Designing an antibody Fv against a Phenylobacterium thermonuclease family protein

The surface covered by the starting antibody spans helices, strands and a short, glycine-rich loop, and it mixes hydrophobic side chains with charged ones. The target is a thermonuclease family protein from Phenylobacterium sp., or possibly one domain of it. All structures and binding effects here are predictions from modelled interfaces, not measurements.

Target sequence: MPSYLGKGKTFSGPVTYVGDADSLCVAVGGRAPENLVEVRVADFYGPEINAPGGRDGKATLERIVKDRHVVCTAGRRSYDRVVATCRLGGVTIGDLMRGAGVEEGGNGR

Starting heavy and light variable domains: VH: QVQLQESGPGLVKPSETLSLTCAVSGYSNISEYNLGWIRQPPGKGLEWIGSILLSEFKSYNPSLKSRVTISVDTSKNQFSLKLSSVTAADTAVYYCAGGEIGFSGFGNWGQGTLVTVSS VL: QSVLTQPPSVSAAPGQKVTISCSGSSSNFGTQLISWYQQLPGTAPKLLIYDNNQRPSGIPDRFSGSKSGTSATLGITGLQTGDEADYYCGTPGRGASWVFGGGTKLEIK

Folding the sequences together gives this model.
């Protein structure tokens, strides 16, 4: 993860991996694996992968963002992840997931 | 190399429906494109009408929402606008515009077409 | 319904520099992605800047964008008479919505 990704910094690149309904990996400039940013999506609280709706949520996020370029604004860090607001075509991932009918899990609402 | 071209009647009578089509060429699948309609009344600024992302996620300007329909025909690579119950206030140059799916903003614009609402 | 506020006009002499401001609602300004458009008389708008500070291919580096605090700024250096135009900022709103600023007329005197 690049050290320059402090709160408020923007980063962008293709989504290379979707972990679950609110987790993904963005490849930024530079060389792998150091160019990989693990993201917790700030504006969507998806169901956990093994909970009801979790695999459908992951599949929906993959359909929308996998291999596509996103632009993210970094928030706080949490372990090896950054909590970020990410946008595809200017639309936040949270709005895309809600627009696709994915229900949010507990902690987000 | 993506090109956008508006077409439709340049004159529409009050109370009727304004109908425009945007032909998108140089792109094999318009679901890879963010598409929008923007208008500009003579001598005035740009007003966003509505957009569609991934041929799925639609949004409309709240001031126009009750009168606007945007649609996509992916088999023809066409993007359409219908605006019902027009008045003279709807006289404007109408643009279709688009951008690459991953970036915000409208990188490609049609040349625009003037639509006049007059009896 | 976000509002983007721009000054109605700015002016400068050839060869000088100018900035054009764009102020938005403060509640989500930190994650907004601002784009700038040039509209020469009688023509369609043209994208100058996207994602706050990125130039599309073909836009000279005398056009620059920045965003900080409560505003975004378009900078134009080495002003030429051909830069006389209307300039608009734009940003995505909630969902797939969009808003443009009111426009700024640049006069070259």
């Amino acid at each position: 993860m690049p050290s320059y990704l402090g709160k408020g910094k923007t980063f962008s690149g293709p989504v290379t991996y979707v972990g679950d309904a609110d987790s993904l990996c963005v490849a930024v400039g530079g060389r792998a694996p150091e160019n990989l940013v693990e993201v917790r999506v700030a504006d969507f609280y998806g169901p956990e992968i093994n909970a009801p709706g979790g695999r459908d949520g992951k599949a929906t996020l993959e359909r929308i963002v996998k291999d596509r370029h996103v632009v993210c604004t970094a928030g706080r860090r949490s372990y090896d992840r950054v909590v970020a607001t990410c946008r595809l075509g200017g639309v936040t991932i949270g709005d895309l997931m809600r627009g696709a009918g994915v229900e949010e899990g507990g902690n987000g609402r | 190399q993506v090109q956008l071209q508006e077409s439709g009647p340049g004159l529409v009578k009050p109370s009727e429906t304004l109908s425009l089509t945007c032909a998108v060429s140089g792109y094999s699948n318009i679901s890879e494109y963010n598409l929008g309609w923007i208008r500009q009344p003579p001598g005035k600024g740009l007003e966003w009408i509505g957009s569609i992302l991934l041929s799925e996620f639609k949004s409309y300007n709240p001031s126009l929402k009750s009168r606007v329909t945007i649609s996509v025909d992916t088999s023809k690579n066409q993007f359409s606008l219908k605006l019902s119950s027009v008045t003279a206030a709807d006289t404007a140059v109408y643009y279709c515009a688009g951008g690459e799916i991953g970036f915000s903003g409208f990188g490609n614009w049609g040349q625009g077409t003037l639509v006049t609402v007059s009896s | 319904q976000s509002v983007l506020t721009q000054p109605p006009s700015v002016s400068a002499a050839p060869g000088q520099k100018v900035t054009i401001s764009c102020s938005g609602s403060s509640s989500n300004f930190g994650t907004q992605l601002i784009s700038w458009y040039q509209q020469l008389p009688g023509t369609a708008p043209k994208l100058l800047i996207y994602d706050n500070n990125q130039r599309p291919s073909g836009i000279p580096d005398r056009f620059s964008g920045s965003k900080s605090g409560t505003s975004a700024t378009l900078g134009i250096t080495g002003l030429q008479t051909g830069d006389e135009a209307d300039y608009y900022c734009g940003t995505p709103g909630r969902g797939a919505s969009w808003v443009f600023g009111g426009g700024t007329k640049l006069e070259i005197k």

Numbering is sequential along each chain. Antibody residues are always labelled heavy or light, and unlabelled residues belong to the target. Each mutant is made from the best design so far, initially the starting antibody, and compared with it.

1. This mutant has phenylalanine in place of heavy Leu53 and lysine in place of heavy Phe57. The predicted outcome is a large loss of affinity. In CDR-H2, heavy Leu53 rests on Val91, while heavy Phe57 covers a helical patch of Ile64, Leu96, Gly99 and Ala100. The mutant cannot be placed reliably. A charge plausibly suits that nonpolar patch poorly, but the swaps cannot be judged separately.

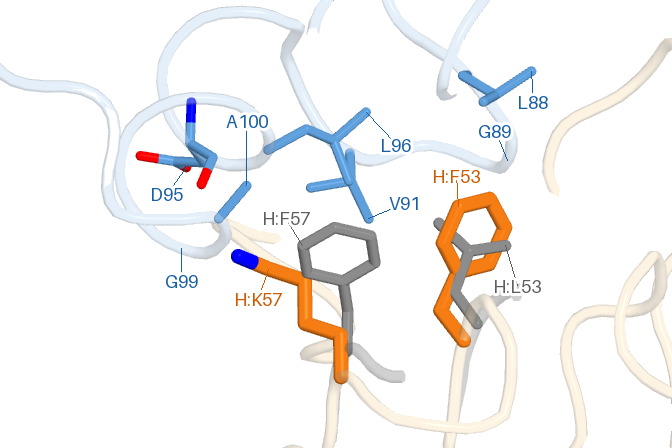
Heavy Leu53Phe and Phe57Lys, overlaid on the earlier pose near Val91, Leu96 and Ala100, with old side chains gray, new ones orange and target residues blue. Only one of the repeated predictions is pictured each time, with dashes for its possible hydrogen bonds; the text goes by what most predictions agree on, which may be fewer bonds.

2. With methionine in place of heavy Phe57, computed binding is greatly weakened. Again, no dependable pose emerges. Methionine is hydrophobic but flexible, which suggests that the patch around Ile64 and Leu96 needs the shape of a flat, rigid ring as well as nonpolar character.

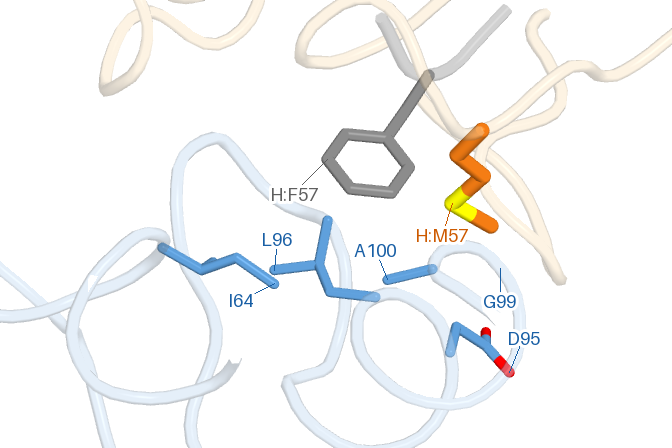
Heavy Phe57Met near Ile64, Leu96, Gly99 and Ala100.

3. The predicted effect of asparagine in place of light Gly95 is an improvement in binding. Both residues hydrogen-bond to Asp95 through their backbone in CDR-L3. The gains lie elsewhere: light Ala96 now meets Val91, and heavy Leu54 meets Arg68. Replacing a flexible glycine may steady the loop. This mutant becomes the best design so far.

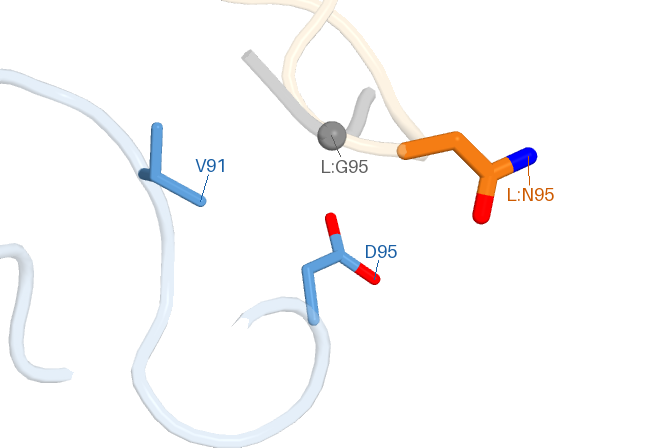
Light Gly95Asn near Val91 and Asp95.

4. With histidine in place of light Thr31, the antibody is expected to bind worse. The CDR-L1 threonine fits against the strand residues Thr73 and Thr85, and its backbone hydrogen-bonds to Arg87. Histidine only grazes Thr73 and Arg87, so its ring may be too bulky to sit as closely. Threonine stays.

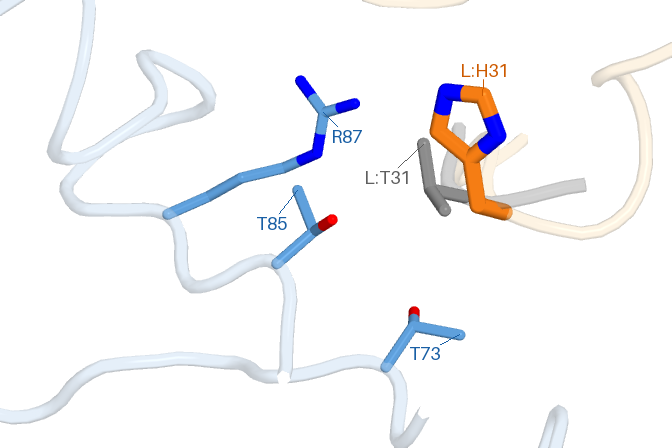
Light Thr31His near Thr73, Thr85 and Arg87.

5. A mutant with tryptophan in place of heavy Phe103 and arginine in place of light Thr31 probably binds far less strongly, by prediction. Heavy Phe103, in CDR-H3, only brushes Gly89 and Gly90, and tryptophan finds no lasting partner. Light Arg31 skims Thr73 and gives up the hold on Thr85 and Arg87. That echoes the histidine result, although either swap could contribute.

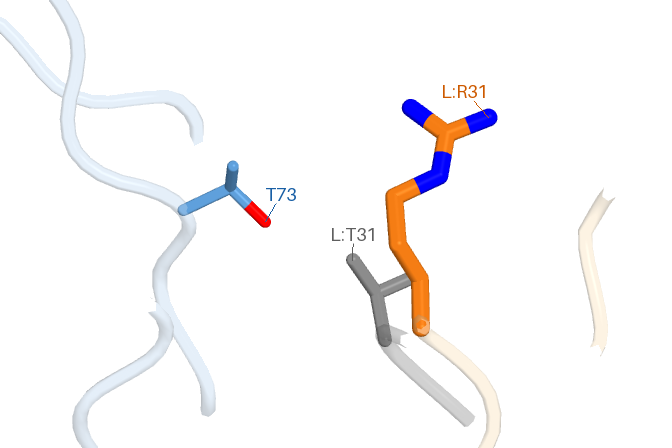
Light Thr31Arg near Thr73, with the earlier antibody overlaid on the new pose.

6. Threonine in place of light Leu33 brings a large predicted loss of affinity. The CDR-L1 leucine lies across Val71 and Arg87, whereas the shorter threonine reaches only Val71. Light Thr31 also loses its Thr85 contact and its bond to Arg87, and light Gln32 moves against Arg87 without making up the loss. Leucine's nonpolar reach seems to seat the whole loop.

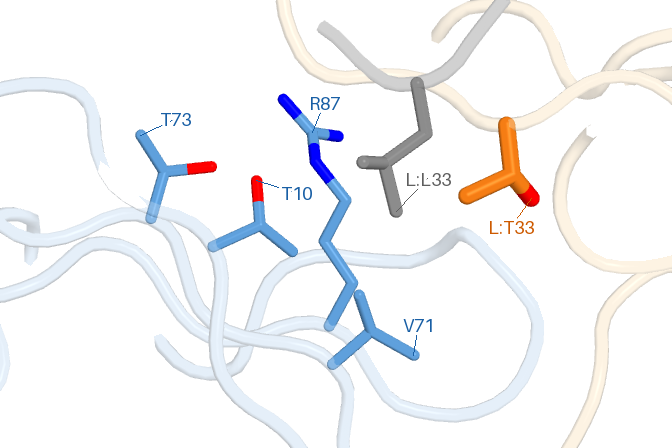
Light Leu33Thr near Val71, Thr73 and Arg87.

7. With phenylalanine in place of light Asp51, modelled binding is sharply weakened. The CDR-L2 aspartate sits against Val71, and the mutant has no trustworthy pose. A nonpolar neighbour might seem to invite an aromatic ring, but there may be no room for one.

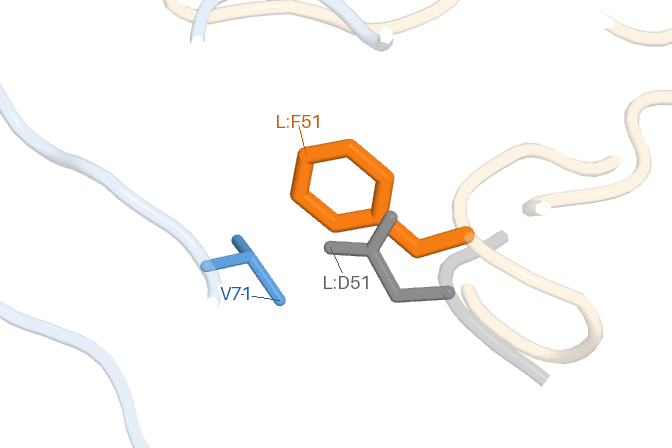
Light Asp51Phe near Val71.

8. The computed effect of valine in place of heavy Leu54, together with tyrosine in place of heavy Phe57, is a large reduction in binding. Heavy Leu54 leans on Arg68 and heavy Phe57 fills the helical patch, but the mutant's position is uncertain. Valine shortens one side chain and tyrosine adds a polar hydroxyl to the other, and either could be responsible.

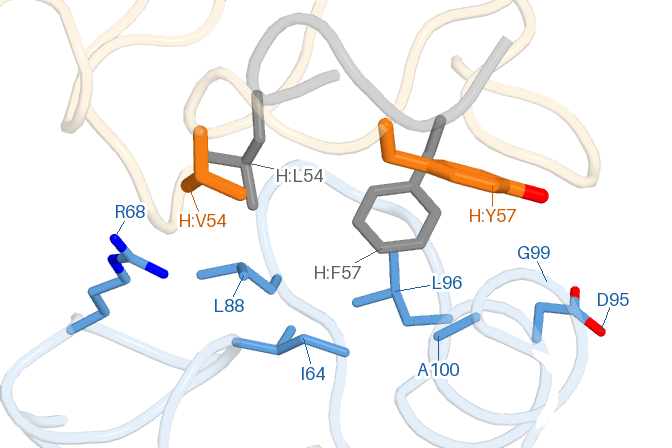
Heavy Leu54Val and Phe57Tyr near Ile64, Arg68, Leu96 and Ala100.

9. With valine in place of heavy Ile101, the antibody is predicted to bind worse. This CDR-H3 position keeps its Leu88 contact and its backbone-to-backbone hydrogen bond with Gly89, but no longer reaches Arg68. Heavy Leu53 leaves Val91 and light Asp51 leaves Val71, while contacts form elsewhere with His69 and Arg87. The cost may come from this wider resettling.

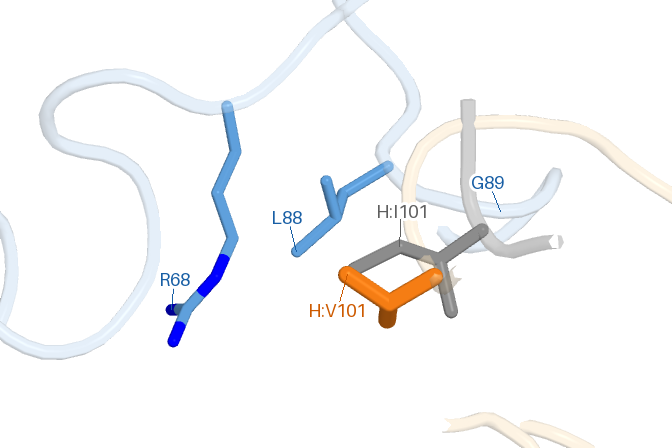
Heavy Ile101Val near Arg68, Leu88 and Gly89.

10. The mutant with glycine in place of heavy Glu32 is likely to bind less strongly in the model. The CDR-H1 glutamate forms a salt bridge with Arg68, which glycine cannot replace. The bond from heavy Ile101 to Gly89 also disappears, as do contacts with Val91 and Val71, suggesting that the charge pair helps position other loops.

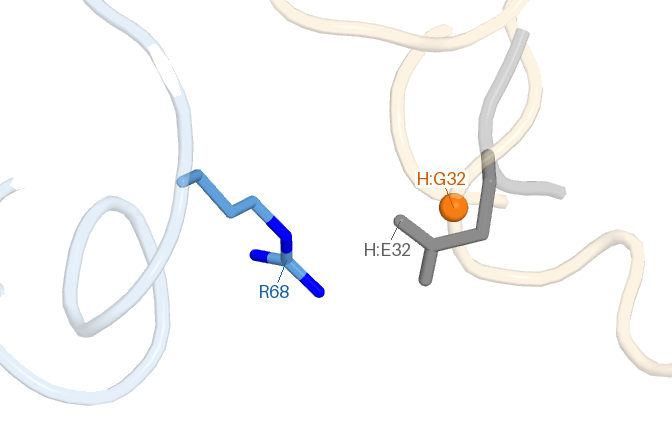
Heavy Glu32Gly near Arg68.

11. For arginine in place of heavy Gly102, the prediction is a gain of affinity. Glycine, in CDR-H3, hardly reaches His69 and Val71, while arginine lies against His69. Filling that space apparently outweighs the loss of light Asp51's contact with Val71. This is now the best design so far, and it retains light Asn95.

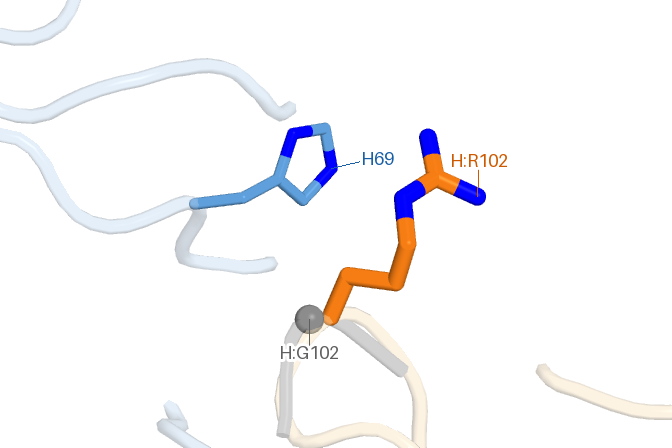
Heavy Gly102Arg near His69.

12. With tryptophan in place of heavy Glu32 and tyrosine in place of heavy Arg102, computed binding is weakened. Tyrosine still lies against His69, and tryptophan contacts Arg68 but cannot form a salt bridge. Losing that bridge is a plausible cause, given the glycine result, though neither swap is tested alone.

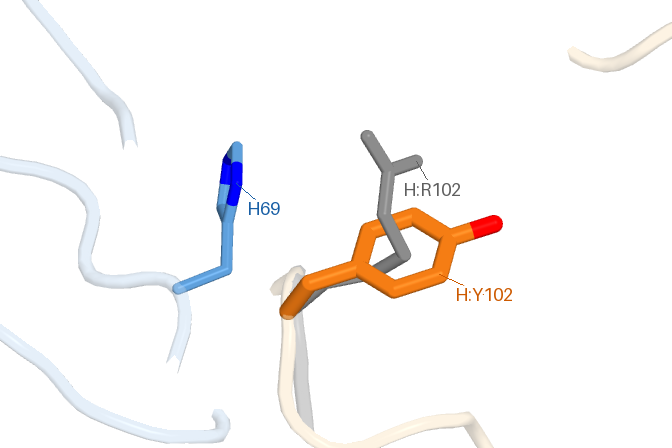
Heavy Arg102Tyr near His69.

13. The predicted effect of aspartate in place of heavy Glu32, with leucine in place of heavy Ile101, is roughly neutral. Aspartate preserves the salt bridge to Arg68, and leucine preserves the Leu88 contact and the Gly89 backbone bond. With the chemistry conserved, small changes of shape seem tolerable. Neither swap is carried forward.

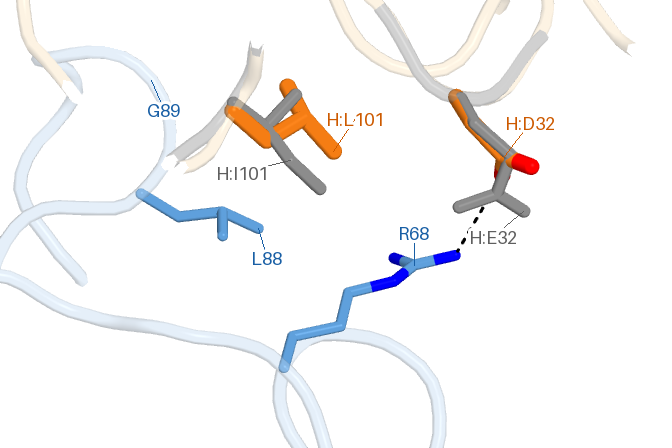
Heavy Glu32Asp and Ile101Leu near Arg68, Leu88 and Gly89.

14. With alanine in place of light Pro92 and proline in place of light Arg94, the antibody is expected to bind better. Light Pro92 rests on Gly90, which alanine scarcely reaches. Light Arg94, salt-bridged to Asp95 in the starting design, by now only grazes it, as does proline. These contacts do not explain the gain, though relocating a proline may favour a better CDR-L3 shape. Both swaps join the best design so far.

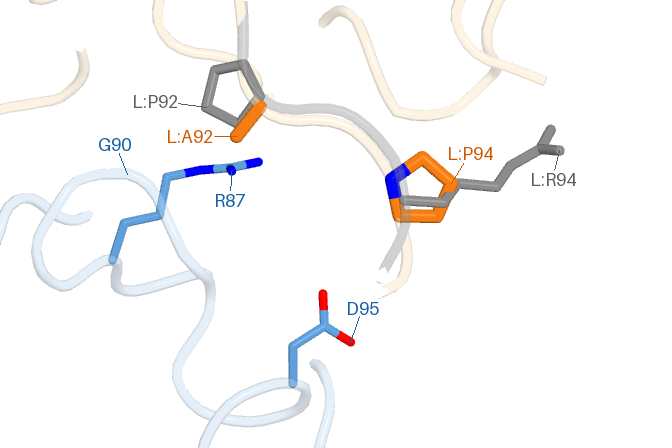
Light Pro92Ala and Arg94Pro near Arg87, Gly90 and Asp95.

15. A mutant with arginine in place of heavy Glu56 and leucine in place of heavy Ile101 probably binds about as strongly, according to the model. In CDR-H2, the salt bridge to Arg63 gives way to a faint contact with Ala100. Leucine holds Leu88 and Gly89 but not Arg68. The Arg63 bridge looks dispensable, at least in this combination. Neither swap is kept.

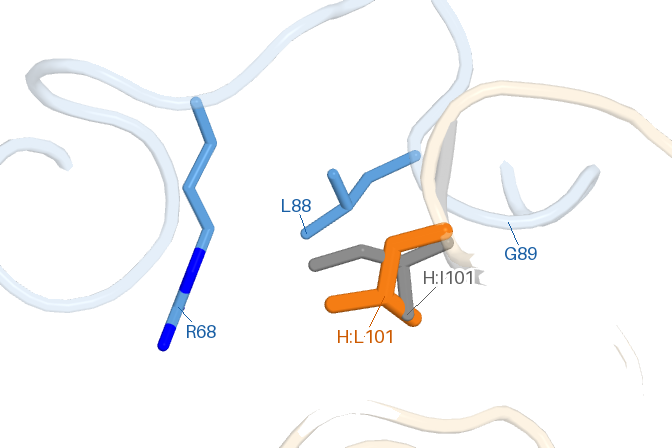
Heavy Ile101Leu near Arg68, Leu88 and Gly89.

16. Phenylalanine in place of heavy Arg102 gives essentially no change in predicted affinity. Arginine by now both lies against His69 and hydrogen-bonds to it, while phenylalanine offers only the close contact. Covering His69 therefore seems to matter more than charge or hydrogen bonding. Arginine stays.

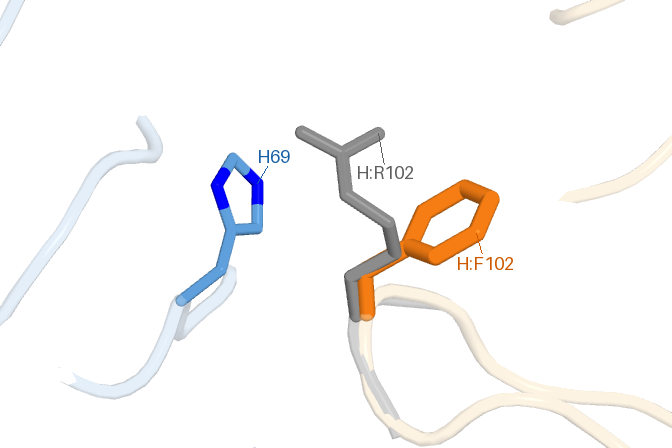
Heavy Arg102Phe near His69.

17. With glutamine in place of heavy Leu54, modelled binding is severely weakened. Glutamine keeps the Arg68 contact and adds a hydrogen bond to the backbone of His69, but the antibody shifts. Heavy Glu32 and heavy Glu56 lose their salt bridges, and heavy Phe57 slips off Gly99. The new bond apparently comes at the expense of the wider fit.

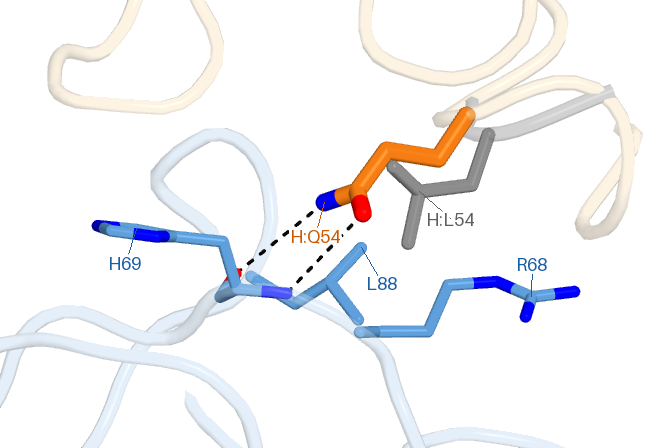
Heavy Leu54Gln near Arg68, His69 and Leu88, with the earlier antibody overlaid on the new pose.

18. The computed effect of proline in place of heavy Ile101 is about neutral. Proline keeps the Leu88 contact and the Gly89 backbone bond, and light Ala92 now meets Gly90. Like leucine, it gives up Arg68 at no evident cost, so that lost contact alone is unlikely to explain valine's result, which came in an earlier design. Isoleucine stays.

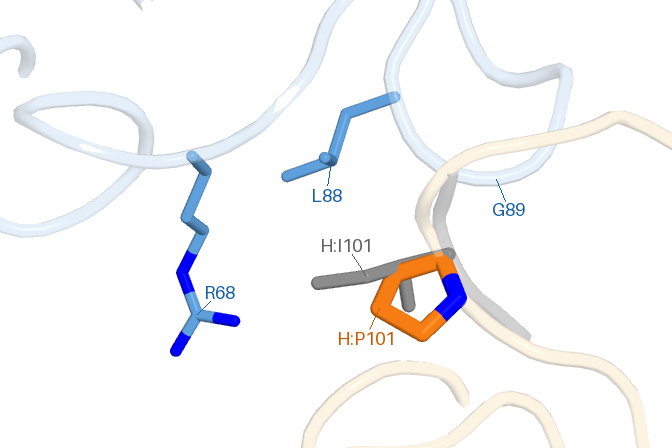
Heavy Ile101Pro near Arg68, Leu88 and Gly89.

The best design overall is mutant 14, which carries heavy Arg102 and light Ala92, Pro94 and Asn95. Its interface is modelled with confidence, and it is predicted to bind far better than the starting antibody.

Final sequences: VH: QVQLQESGPGLVKPSETLSLTCAVSGYSNISEYNLGWIRQPPGKGLEWIGSILLSEFKSYNPSLKSRVTISVDTSKNQFSLKLSSVTAADTAVYYCAGGEIRFSGFGNWGQGTLVTVSS VL: QSVLTQPPSVSAAPGQKVTISCSGSSSNFGTQLISWYQQLPGTAPKLLIYDNNQRPSGIPDRFSGSKSGTSATLGITGLQTGDEADYYCGTAGPNASWVFGGGTKLEIK

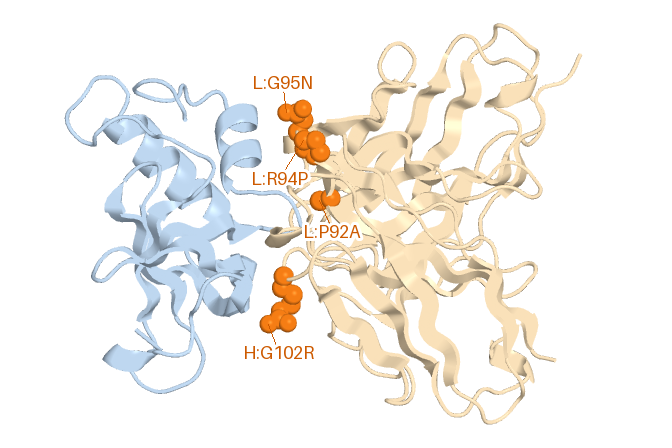
The final complex, with the target pale blue, the antibody pale orange and the side chains that differ from the start as orange spheres.

For this target, the predictions favour phenylalanine at heavy 57 on the helical patch, and leucine at heavy 54 beside an acidic heavy 32 that pairs with Arg68. Heavy 101 should contact Leu88 and bond to the Gly89 backbone, with isoleucine, leucine or proline all serving. Heavy 102 benefits from a large side chain against His69, either arginine or phenylalanine. On the strands, the predictions favour a compact threonine at light 31 and leucine at light 33 spanning Val71 and Arg87. In CDR-L3 they favour light Asn95, with its backbone bond to Asp95, and light Ala92 and Pro94 as a pair.

The predictions argue against replacing heavy Phe57, removing the charge at heavy 32, or using glutamine at heavy 54 or valine at heavy 101. They also disfavour bulky residues at light 31 or light 51 and a short, polar one at light 33.